# Mutating a minibinder against a Brachybacterium IrrE-like protein

The target is an IrrE N-terminal-like domain-containing protein from Brachybacterium, and the binder is a 74-residue minibinder.

Target sequence: MRPPEIIDAALPEGILGYTDGVSRIWLDRELTAVDRRVVLDHELIHYVRGHRGHCIAVVEHGIDREVALGLIHLDDLGEAAAWSEHVVVIAEELDVMPETVIDRLHALTPGERAVLRARLTDAHWVA

Starting design: VDPFRFHAYFDEDDLERDFETLLEALKRFFRYLLNGPDPEFTEEQFERLKRMARRVARLWRRRRRNGRDYRRRA

Predicted structure:
């Protein structure tokens, strides 16, 4: 498989990244470095899988989940959450988008949730 | 963020109020995800939460930049 050409461009409102699934990935030029990394990871999955044009919501959500699991390990989530319960603050600590944190929380298994809850029992914001 | 919705918050006091409201809602939802027994959220509810998070993050980043500008002007 060939590596894609990465193009920074002015994209339409609401579009952060796009790929033709064959040769190119476009990223919005106004993205912060953190957002760019997350969006690129998302578009790379589309690219590797050869997705062209619109993907249905189930596929998009699956890719969001894969990106979040790859970028946020449970231990790192727990460490960041011990400091703050604000999802935006946690995202800054983990160098991801707030949506990525929400996707990681959505992907928590019951066992992972129990581990996090036990770890956060003494966090300053739990009282 | 929808430009129409963002346009509705030109007043600095309104922007501050909306920012704090959205941040508190995200905080409460985060606690619910951790403390509830397997929360029963539909995909639509998670998409709504992600849209809210994106809006709060944009307001949060703007507030941080404007705070620096205000310090210089004040």
């Amino acid at each position: 498989m060939r590596p894609p050409e990465i193009i920074d461009a002015a994209l339409p409102e609401g579009i952060l990244g796009y790929t033709d699934g064959v040769s190119r990935i476009w990223l919005d030029r106004e993205l912060t470095a953190v957002d760019r990394r997350v969006v690129l990871d998302h578009e790379l999955i589309h690219y590797v899988r050869g997705h062209r044009g619109h993907c249905i919501a189930v596929v998009e959500h699956g890719i969001d989940r894969e990106v979040a699991l790859g970028l946020i390990h449970l231990d790192d989530l727990g460490e960041a959450a011990a400091w703050s319960e604000h999802v935006v603050v946690i995202a800054e600590e983990l160098d991801v988008m707030p949506e990525t944190v929400i996707d990681r929380l959505h992907a928590l298994t019951p066992g992972e949730r129990a581990v996090l809850r036990a770890r956060l029992t003494d966090a300053h914001w739990v009282a | 963020v929808d430009p129409f919705r963002f346009h509705a918050y030109f007043d600095e006091d309104d922007l501050e109020r909306d920012f704090e409201t959205l941040l508190e809602a995200l905080k409460r939802f985060f606690r619910y995800l951790l403390n509830g027994p397997d929360p029963e959220f539909t995909e639509e509810q998670f998409e709504r939460l992600k849209r809210m998070a994106r809006r709060v993050a944009r307001l949060w980043r703007r507030r941080r930049r404007n705070g620096r500008d205000y310090r210089r002007r004040a």

The binder rests on the target through two helices. On the first, Phe30 sits among the target's Ala81, Glu85, Val87, Ile90, Leu105 and Trp125, with Leu33 and Leu34 against target Leu105 and Leu116. On the second, Phe46 meets target Ile102 and His106, and Trp60 covers target Val88 and Val89. Lys50, Arg54, Arg61 and Arg64 of the binder form salt bridges with acidic target residues.

All structures and changes in binding described here come from computation, with nothing measured. Each design adds mutations to the running best, initially the starting design.

## 1. K50I/R61I

The K50I/R61I variant is predicted to be less able to bind the target. Binder Lys50 forms salt bridges with target Asp64 and Asp103, and binder Arg61 with target Asp35. The isoleucines instead touch target His106 and Pro98, respectively, and the pose shifts. Nonpolar contact seems a poor exchange for charge pairing here, though the cost cannot be divided between the mutations. The starting design stays.

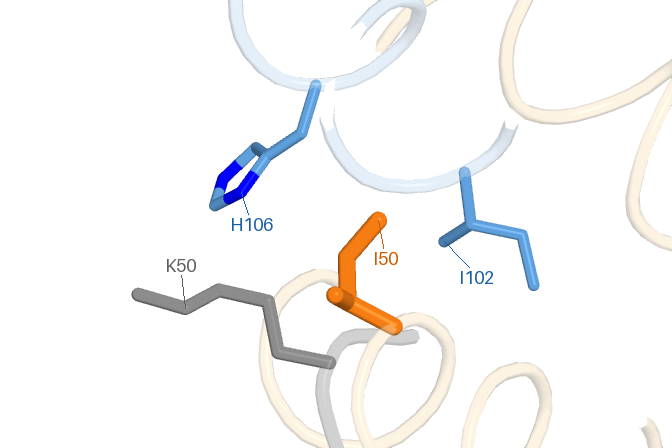
K50I near target Ile102 and His106, with the old binder laid onto the new pose, the old side chain gray, the new one orange and target residues blue. The close-ups each come from a single predicted structure, whose polar contacts are dashed; a bond that most other predictions lack is treated as absent in the text.

## 2. N35F

The N35F mutant looks like a large improvement in predicted binding. At the end of the binder's first helix, Asn35 only grazes target Arg117, whereas phenylalanine lies against Arg117, Leu120 and Trp125. The ring probably buries nonpolar surface that the small, polar amide leaves uncovered. This design becomes the running best.

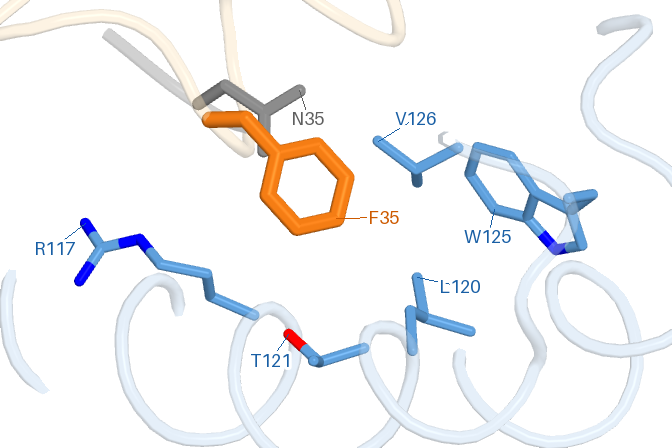
N35F with target Arg117, Leu120, Thr121, Trp125 and Val126.

## 3. F35Y/A53M

With the running best as the baseline, F35Y/A53M leaves predicted affinity about level. Tyr35 keeps target Arg117 and hydrogen-bonds to Glu85, but gives up Leu120 and Trp125. On the second helix, Met53 extends alanine's contact with target Pro98 to Val87, Glu99 and Ile102. The mutations may each be neutral or may offset one another, and neither is kept.

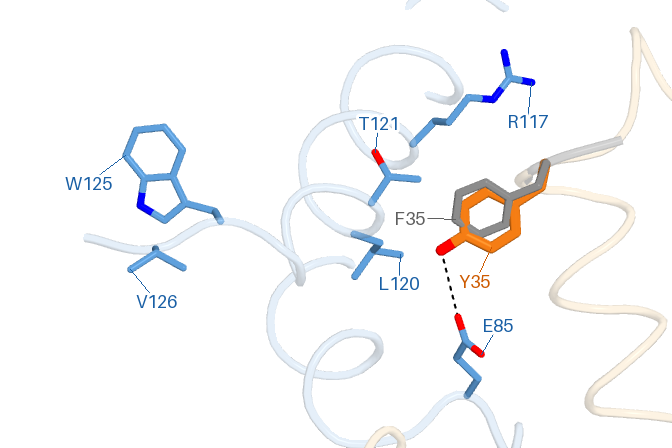
F35Y with target Glu85, Arg117, Leu120, Thr121, Trp125 and Val126.

## 4. L34S

The L34S variant's predicted affinity falls sharply. Binder Leu34 rests on target Leu116 and makes a backbone hydrogen bond to Arg117. Serine loses both, barely reaching Arg117, and the backbone bond from binder Gly36 to target Arg113 also disappears. A nonpolar side chain here probably holds the end of the helix in place. Leu34 stays.

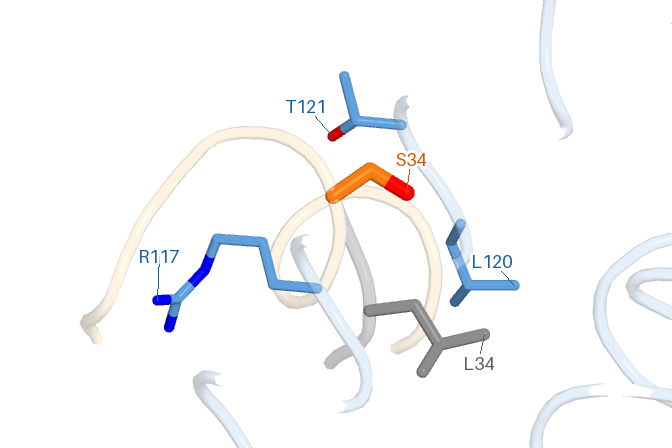
L34S near target Arg117, Leu120 and Thr121, with the old binder laid onto the new pose.

## 5. F35L/F46E

The F35L/F46E variant is expected to be far less able to bind. Leu35 makes a backbone hydrogen bond to target Arg117 but lacks the ring's packing. Glu46 hydrogen-bonds to target His106, yet loses Ile102 and brings a negative charge close to Asp103. Lost packing and charge repulsion could both contribute, and the pair is discarded.

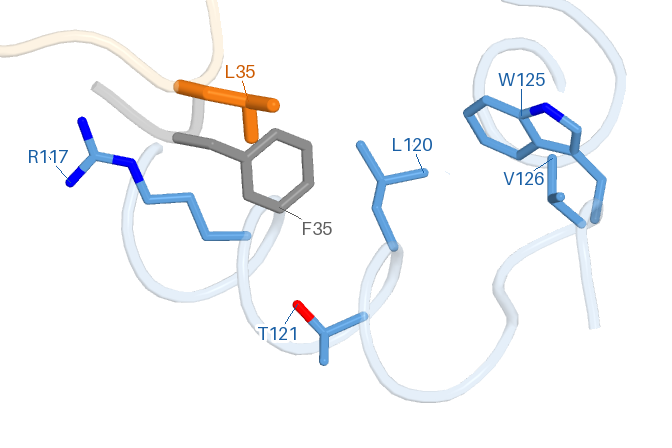
F35L with target Arg117, Leu120, Thr121, Trp125 and Val126.

## 6. R31Y/P39Q

The R31Y/P39Q mutant looks like a wash in the predictions. Binder position 31 trades a salt bridge with target Glu85 for aromatic packing on Trp125 and Val126. In the loop between the binder's helices, Gln39 loses proline's contact with target Arg113, and the pose shifts. The new packing may balance the losses, and the running best stands.

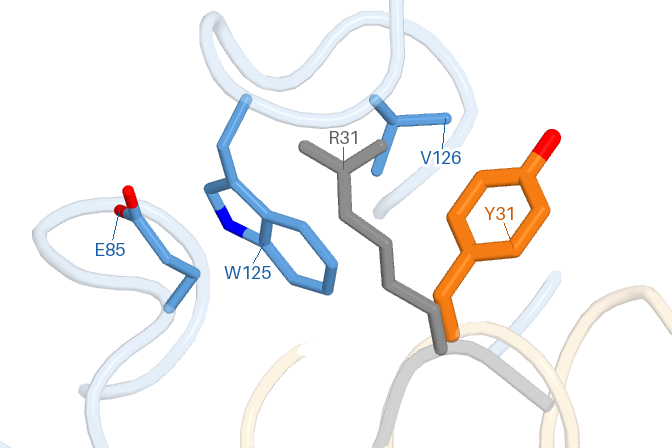
R31Y with target Glu85, Trp125 and Val126.

## 7. R31K

Relative to the running best, R31K keeps computed affinity near baseline. Lysine retains the positive charge but leaves target Glu85 to lie against Trp125 and hydrogen-bond to its backbone. The Glu85 salt bridge therefore appears replaceable. Arg31 is retained.

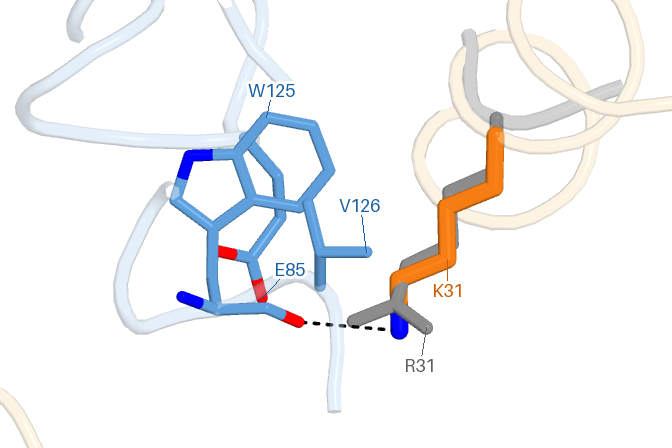
R31K with target Glu85, Trp125 and Val126.

## 8. F30W/F46M

The F30W/F46M variant's predicted affinity decreases greatly. Trp30 keeps all of phenylalanine's target neighbors and adds Val87, while Met46 holds target His106 but loses Ile102. Binder Gly36 and Ala53 also lose contacts with target Arg113 and Pro98. The larger ring may fit its pocket poorly, but the mutations are not tested separately. Neither is kept.

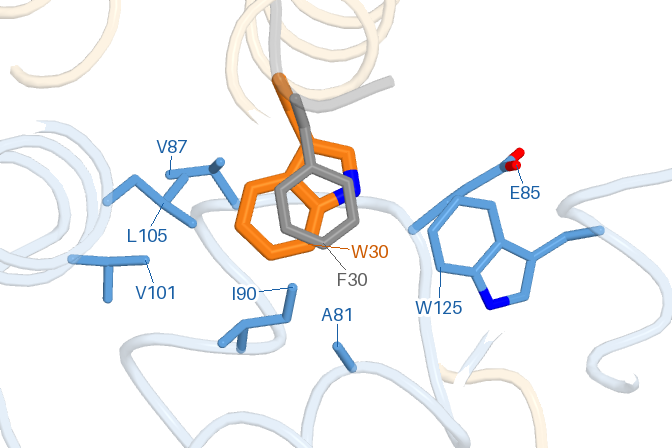
F30W with target Ala81, Glu85, Val87, Ile90, Val101, Leu105 and Trp125.

## 9. L34V/A74R

The L34V/A74R variant is predicted to be better able to bind the target. Val34 preserves leucine's contact with target Leu116 and its backbone bond to Arg117, and now packs against Arg117 too. Nearby, binder Phe30 gains target Leu120. Position 74, the binder's C-terminus, has no lasting target contact as either alanine or arginine.

A closer fit by the shorter, still nonpolar valine is plausible, but the gain belongs to the pair. Both mutations enter the running best.

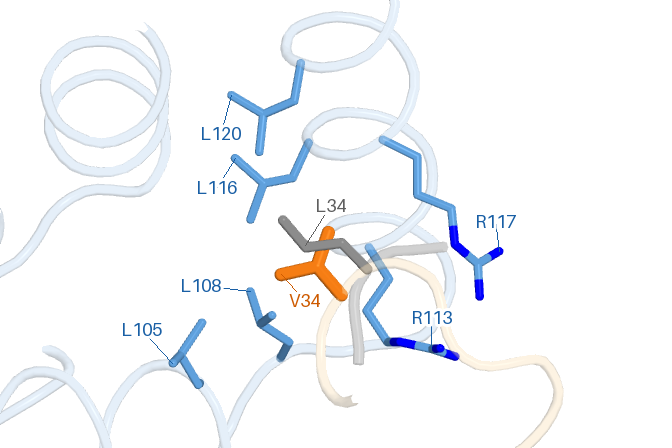
L34V with target Leu105, Leu108, Arg113, Leu116, Arg117 and Leu120.

## 10. R73L

The R73L mutant looks like a draw in predicted binding. Arg73, in the binder's tail, has no settled target contact. Leucine reaches target His86 and Val89 and makes a backbone hydrogen bond to Ser84, while binder Arg74 gains Trp83. Pinning down a flexible tail may cost as much as these contacts return. The mutation is set aside.

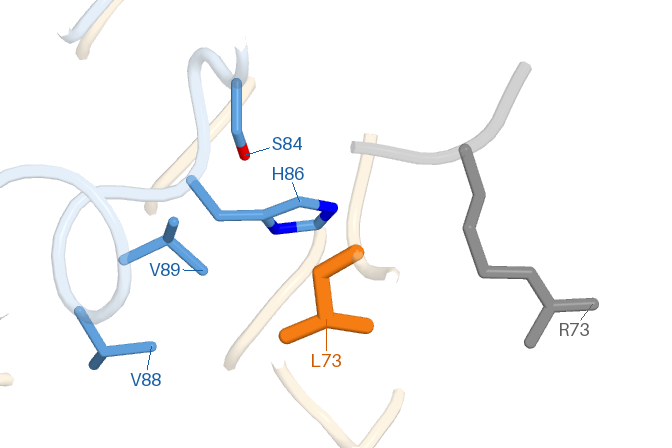
R73L near target Ser84, His86, Val88 and Val89, with the old binder laid onto the new pose.

## 11. K27R/F41V

Against the running best, K27R/F41V lowers predicted affinity. Arg27 touches target Glu85 and His86 just as lysine does, and binder loop position 41 has no consistent target contact before or after. However, the pose shifts, Gly36 loses its backbone bonds to target Arg113 and Arg117, and Pro39 leaves Arg113. Phe41 may support the binder's loop from within, although that is an inference. Both mutations are dropped.

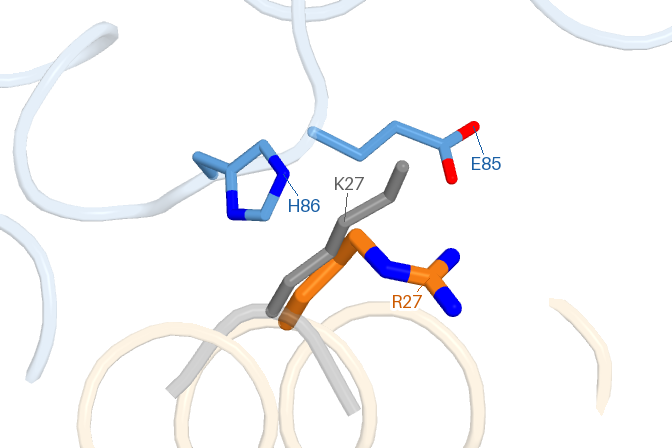
K27R with target Glu85 and His86.

## 12. E43L/F46L

The E43L/F46L variant's computed affinity is roughly maintained. Leu43 gives up glutamate's hydrogen bond to target His61 but packs on His61 and Val58. Leu46 keeps target His106 and loses Ile102. Glu46 and Met46 lose Ile102 too, so that loss alone is unlikely to explain the large drops in designs 5 and 8. The running best is unchanged.

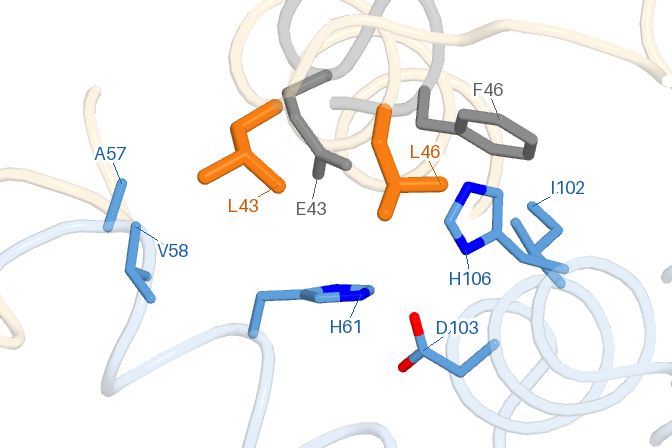
E43L/F46L with target Ala57, Val58, His61, Ile102, Asp103 and His106.

## 13. L33M

The L33M variant is expected to bind about as well as the running best. Like leucine, Met33 rests on target Leu105 and makes a backbone hydrogen bond to Arg113. The two side chains are similar in size and nonpolar character, which probably lets either fill this role. Leu33 stays.

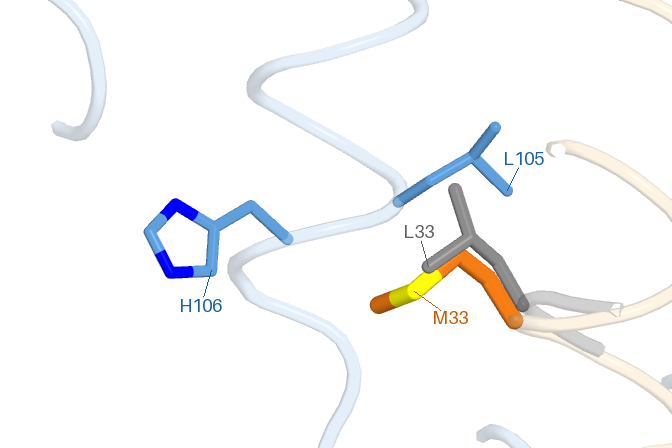
L33M with target Leu105 and His106.

## 14. L33M/A53G

The L33M/A53G mutant looks like neither a gain nor a loss in predicted binding. Met33 again preserves leucine's contacts. Gly53 lacks the methyl group that meets target Pro98 and only skims Pro98, Glu99 and Ile102. Since L33M alone is neutral, that methyl seems to contribute little. Neither mutation is carried forward.

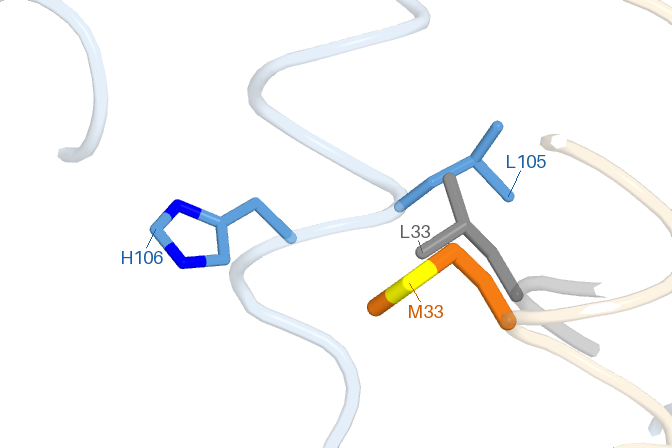
L33M with target Leu105 and His106.

## 15. F30M

Compared with the running best, F30M reduces predicted affinity. Binder Phe30 contacts target Ala81, Glu85, Ile90, Leu105 and Leu120. Of these, methionine keeps only Leu105, reaching Val87 and Trp125 instead. A flexible chain probably fills this pocket less well than the flat phenyl ring, and new contacts from binder Lys27 and Arg31 do not make up the difference. Phe30 stays.

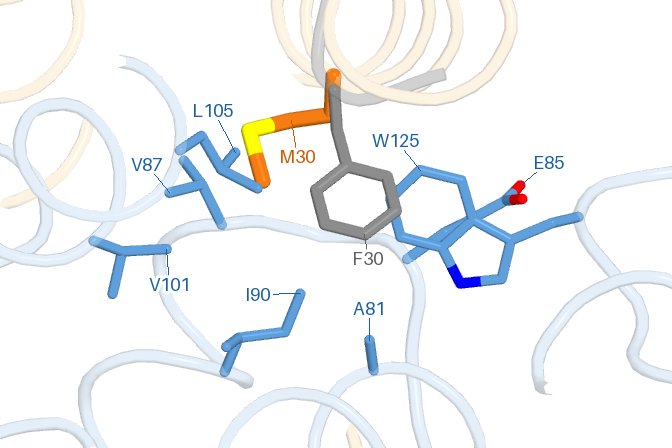
F30M with target Ala81, Glu85, Val87, Ile90, Val101, Leu105 and Trp125.

## 16. R72L

The R72L variant's predicted affinity holds about steady. In the binder's tail, Arg72 lies against target Trp83, whereas leucine settles on His86 and Val89. As in design 10, a tail leucine finds this patch without evident benefit. The mutation is not adopted.

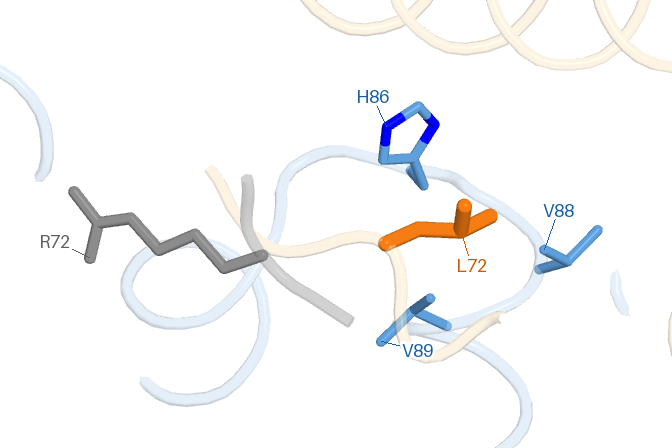
R72L near target His86, Val88 and Val89, with the old binder laid onto the new pose.

## 17. G36I

The G36I variant is predicted to remain about as able to bind. Binder Gly36 makes backbone hydrogen bonds to target Arg113 and Arg117, while isoleucine only brushes Arg113. Binder Val34 loses its backbone bond to Arg117 as well. The contacts do not explain the unchanged outcome, but they caution against blaming earlier drops on these bonds alone. Gly36 is retained.

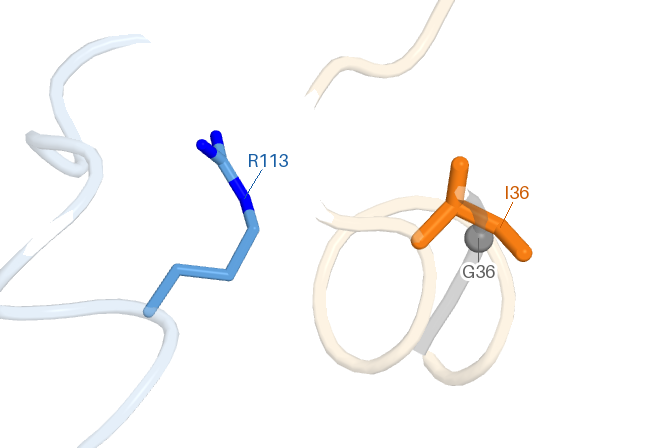
G36I with target Arg113.

## 18. K27R/L33M

The K27R/L33M mutant looks like an even trade in modelled binding. Arg27 keeps target Glu85 and His86, and Met33 keeps Leu105 and the backbone bond to Arg113. Arginine's apparent harmlessness here points toward F41V as the trouble in design 11, though F41V is never tested alone. The running best stays.

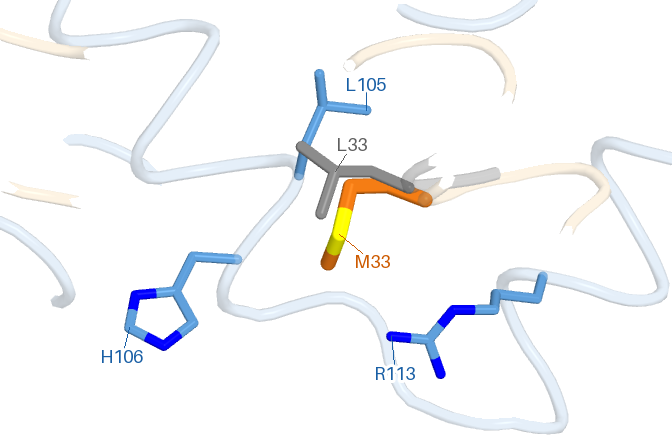
L33M with target Leu105, His106 and Arg113.

## The final design

The overall best is design 9, carrying L34V/N35F/A74R. It is predicted to bind far better than the starting design, and its interface is modelled with confidence.

Final sequence: VDPFRFHAYFDEDDLERDFETLLEALKRFFRYLVFGPDPEFTEEQFERLKRMARRVARLWRRRRRNGRDYRRRR

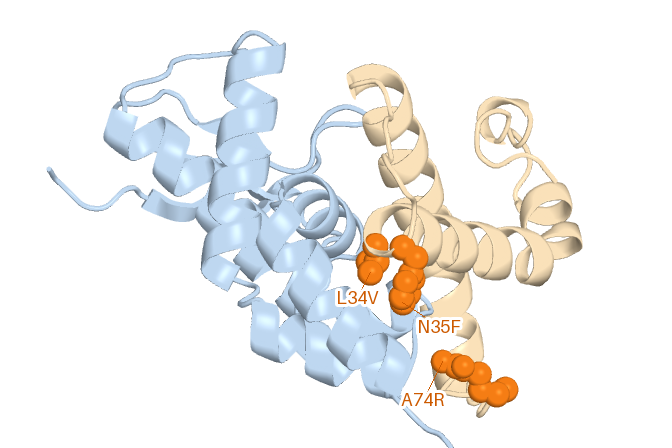
The final complex, with the target pale blue, the binder pale orange and the side chains that differ from the start as orange spheres.

## What this target wants from a binder

The predictions favor nonpolar packing at the end of the binder's first helix. Phenylalanine at position 35, against target Arg117 and Leu120, gives the clearest gain, and tyrosine may also serve. Position 34 favors a nonpolar side chain on target Leu116, with valine present in the best design and serine strongly disfavored. Position 30 favors phenylalanine in the pocket around target Ala81, Ile90 and Leu105. Methionine does worse there, and tryptophan appears only in a much poorer pair.

On the second helix, the predictions favor keeping Lys50 and Arg61 opposite the target's aspartates. Position 46 accepts phenylalanine, or leucine alongside E43L, while glutamate near target Asp103 and methionine both warrant caution. So does replacing binder Phe41, despite its lack of steady target contact.

Binder positions 27, 31, 33, 36 and 53 appear to tolerate the substitutions tried in the neutral designs, and leucines in the tail bring no predicted gain. What the predictions favor most is a well-fitted nonpolar cluster at positions 30, 34 and 35, with the second helix's charge pairing left intact.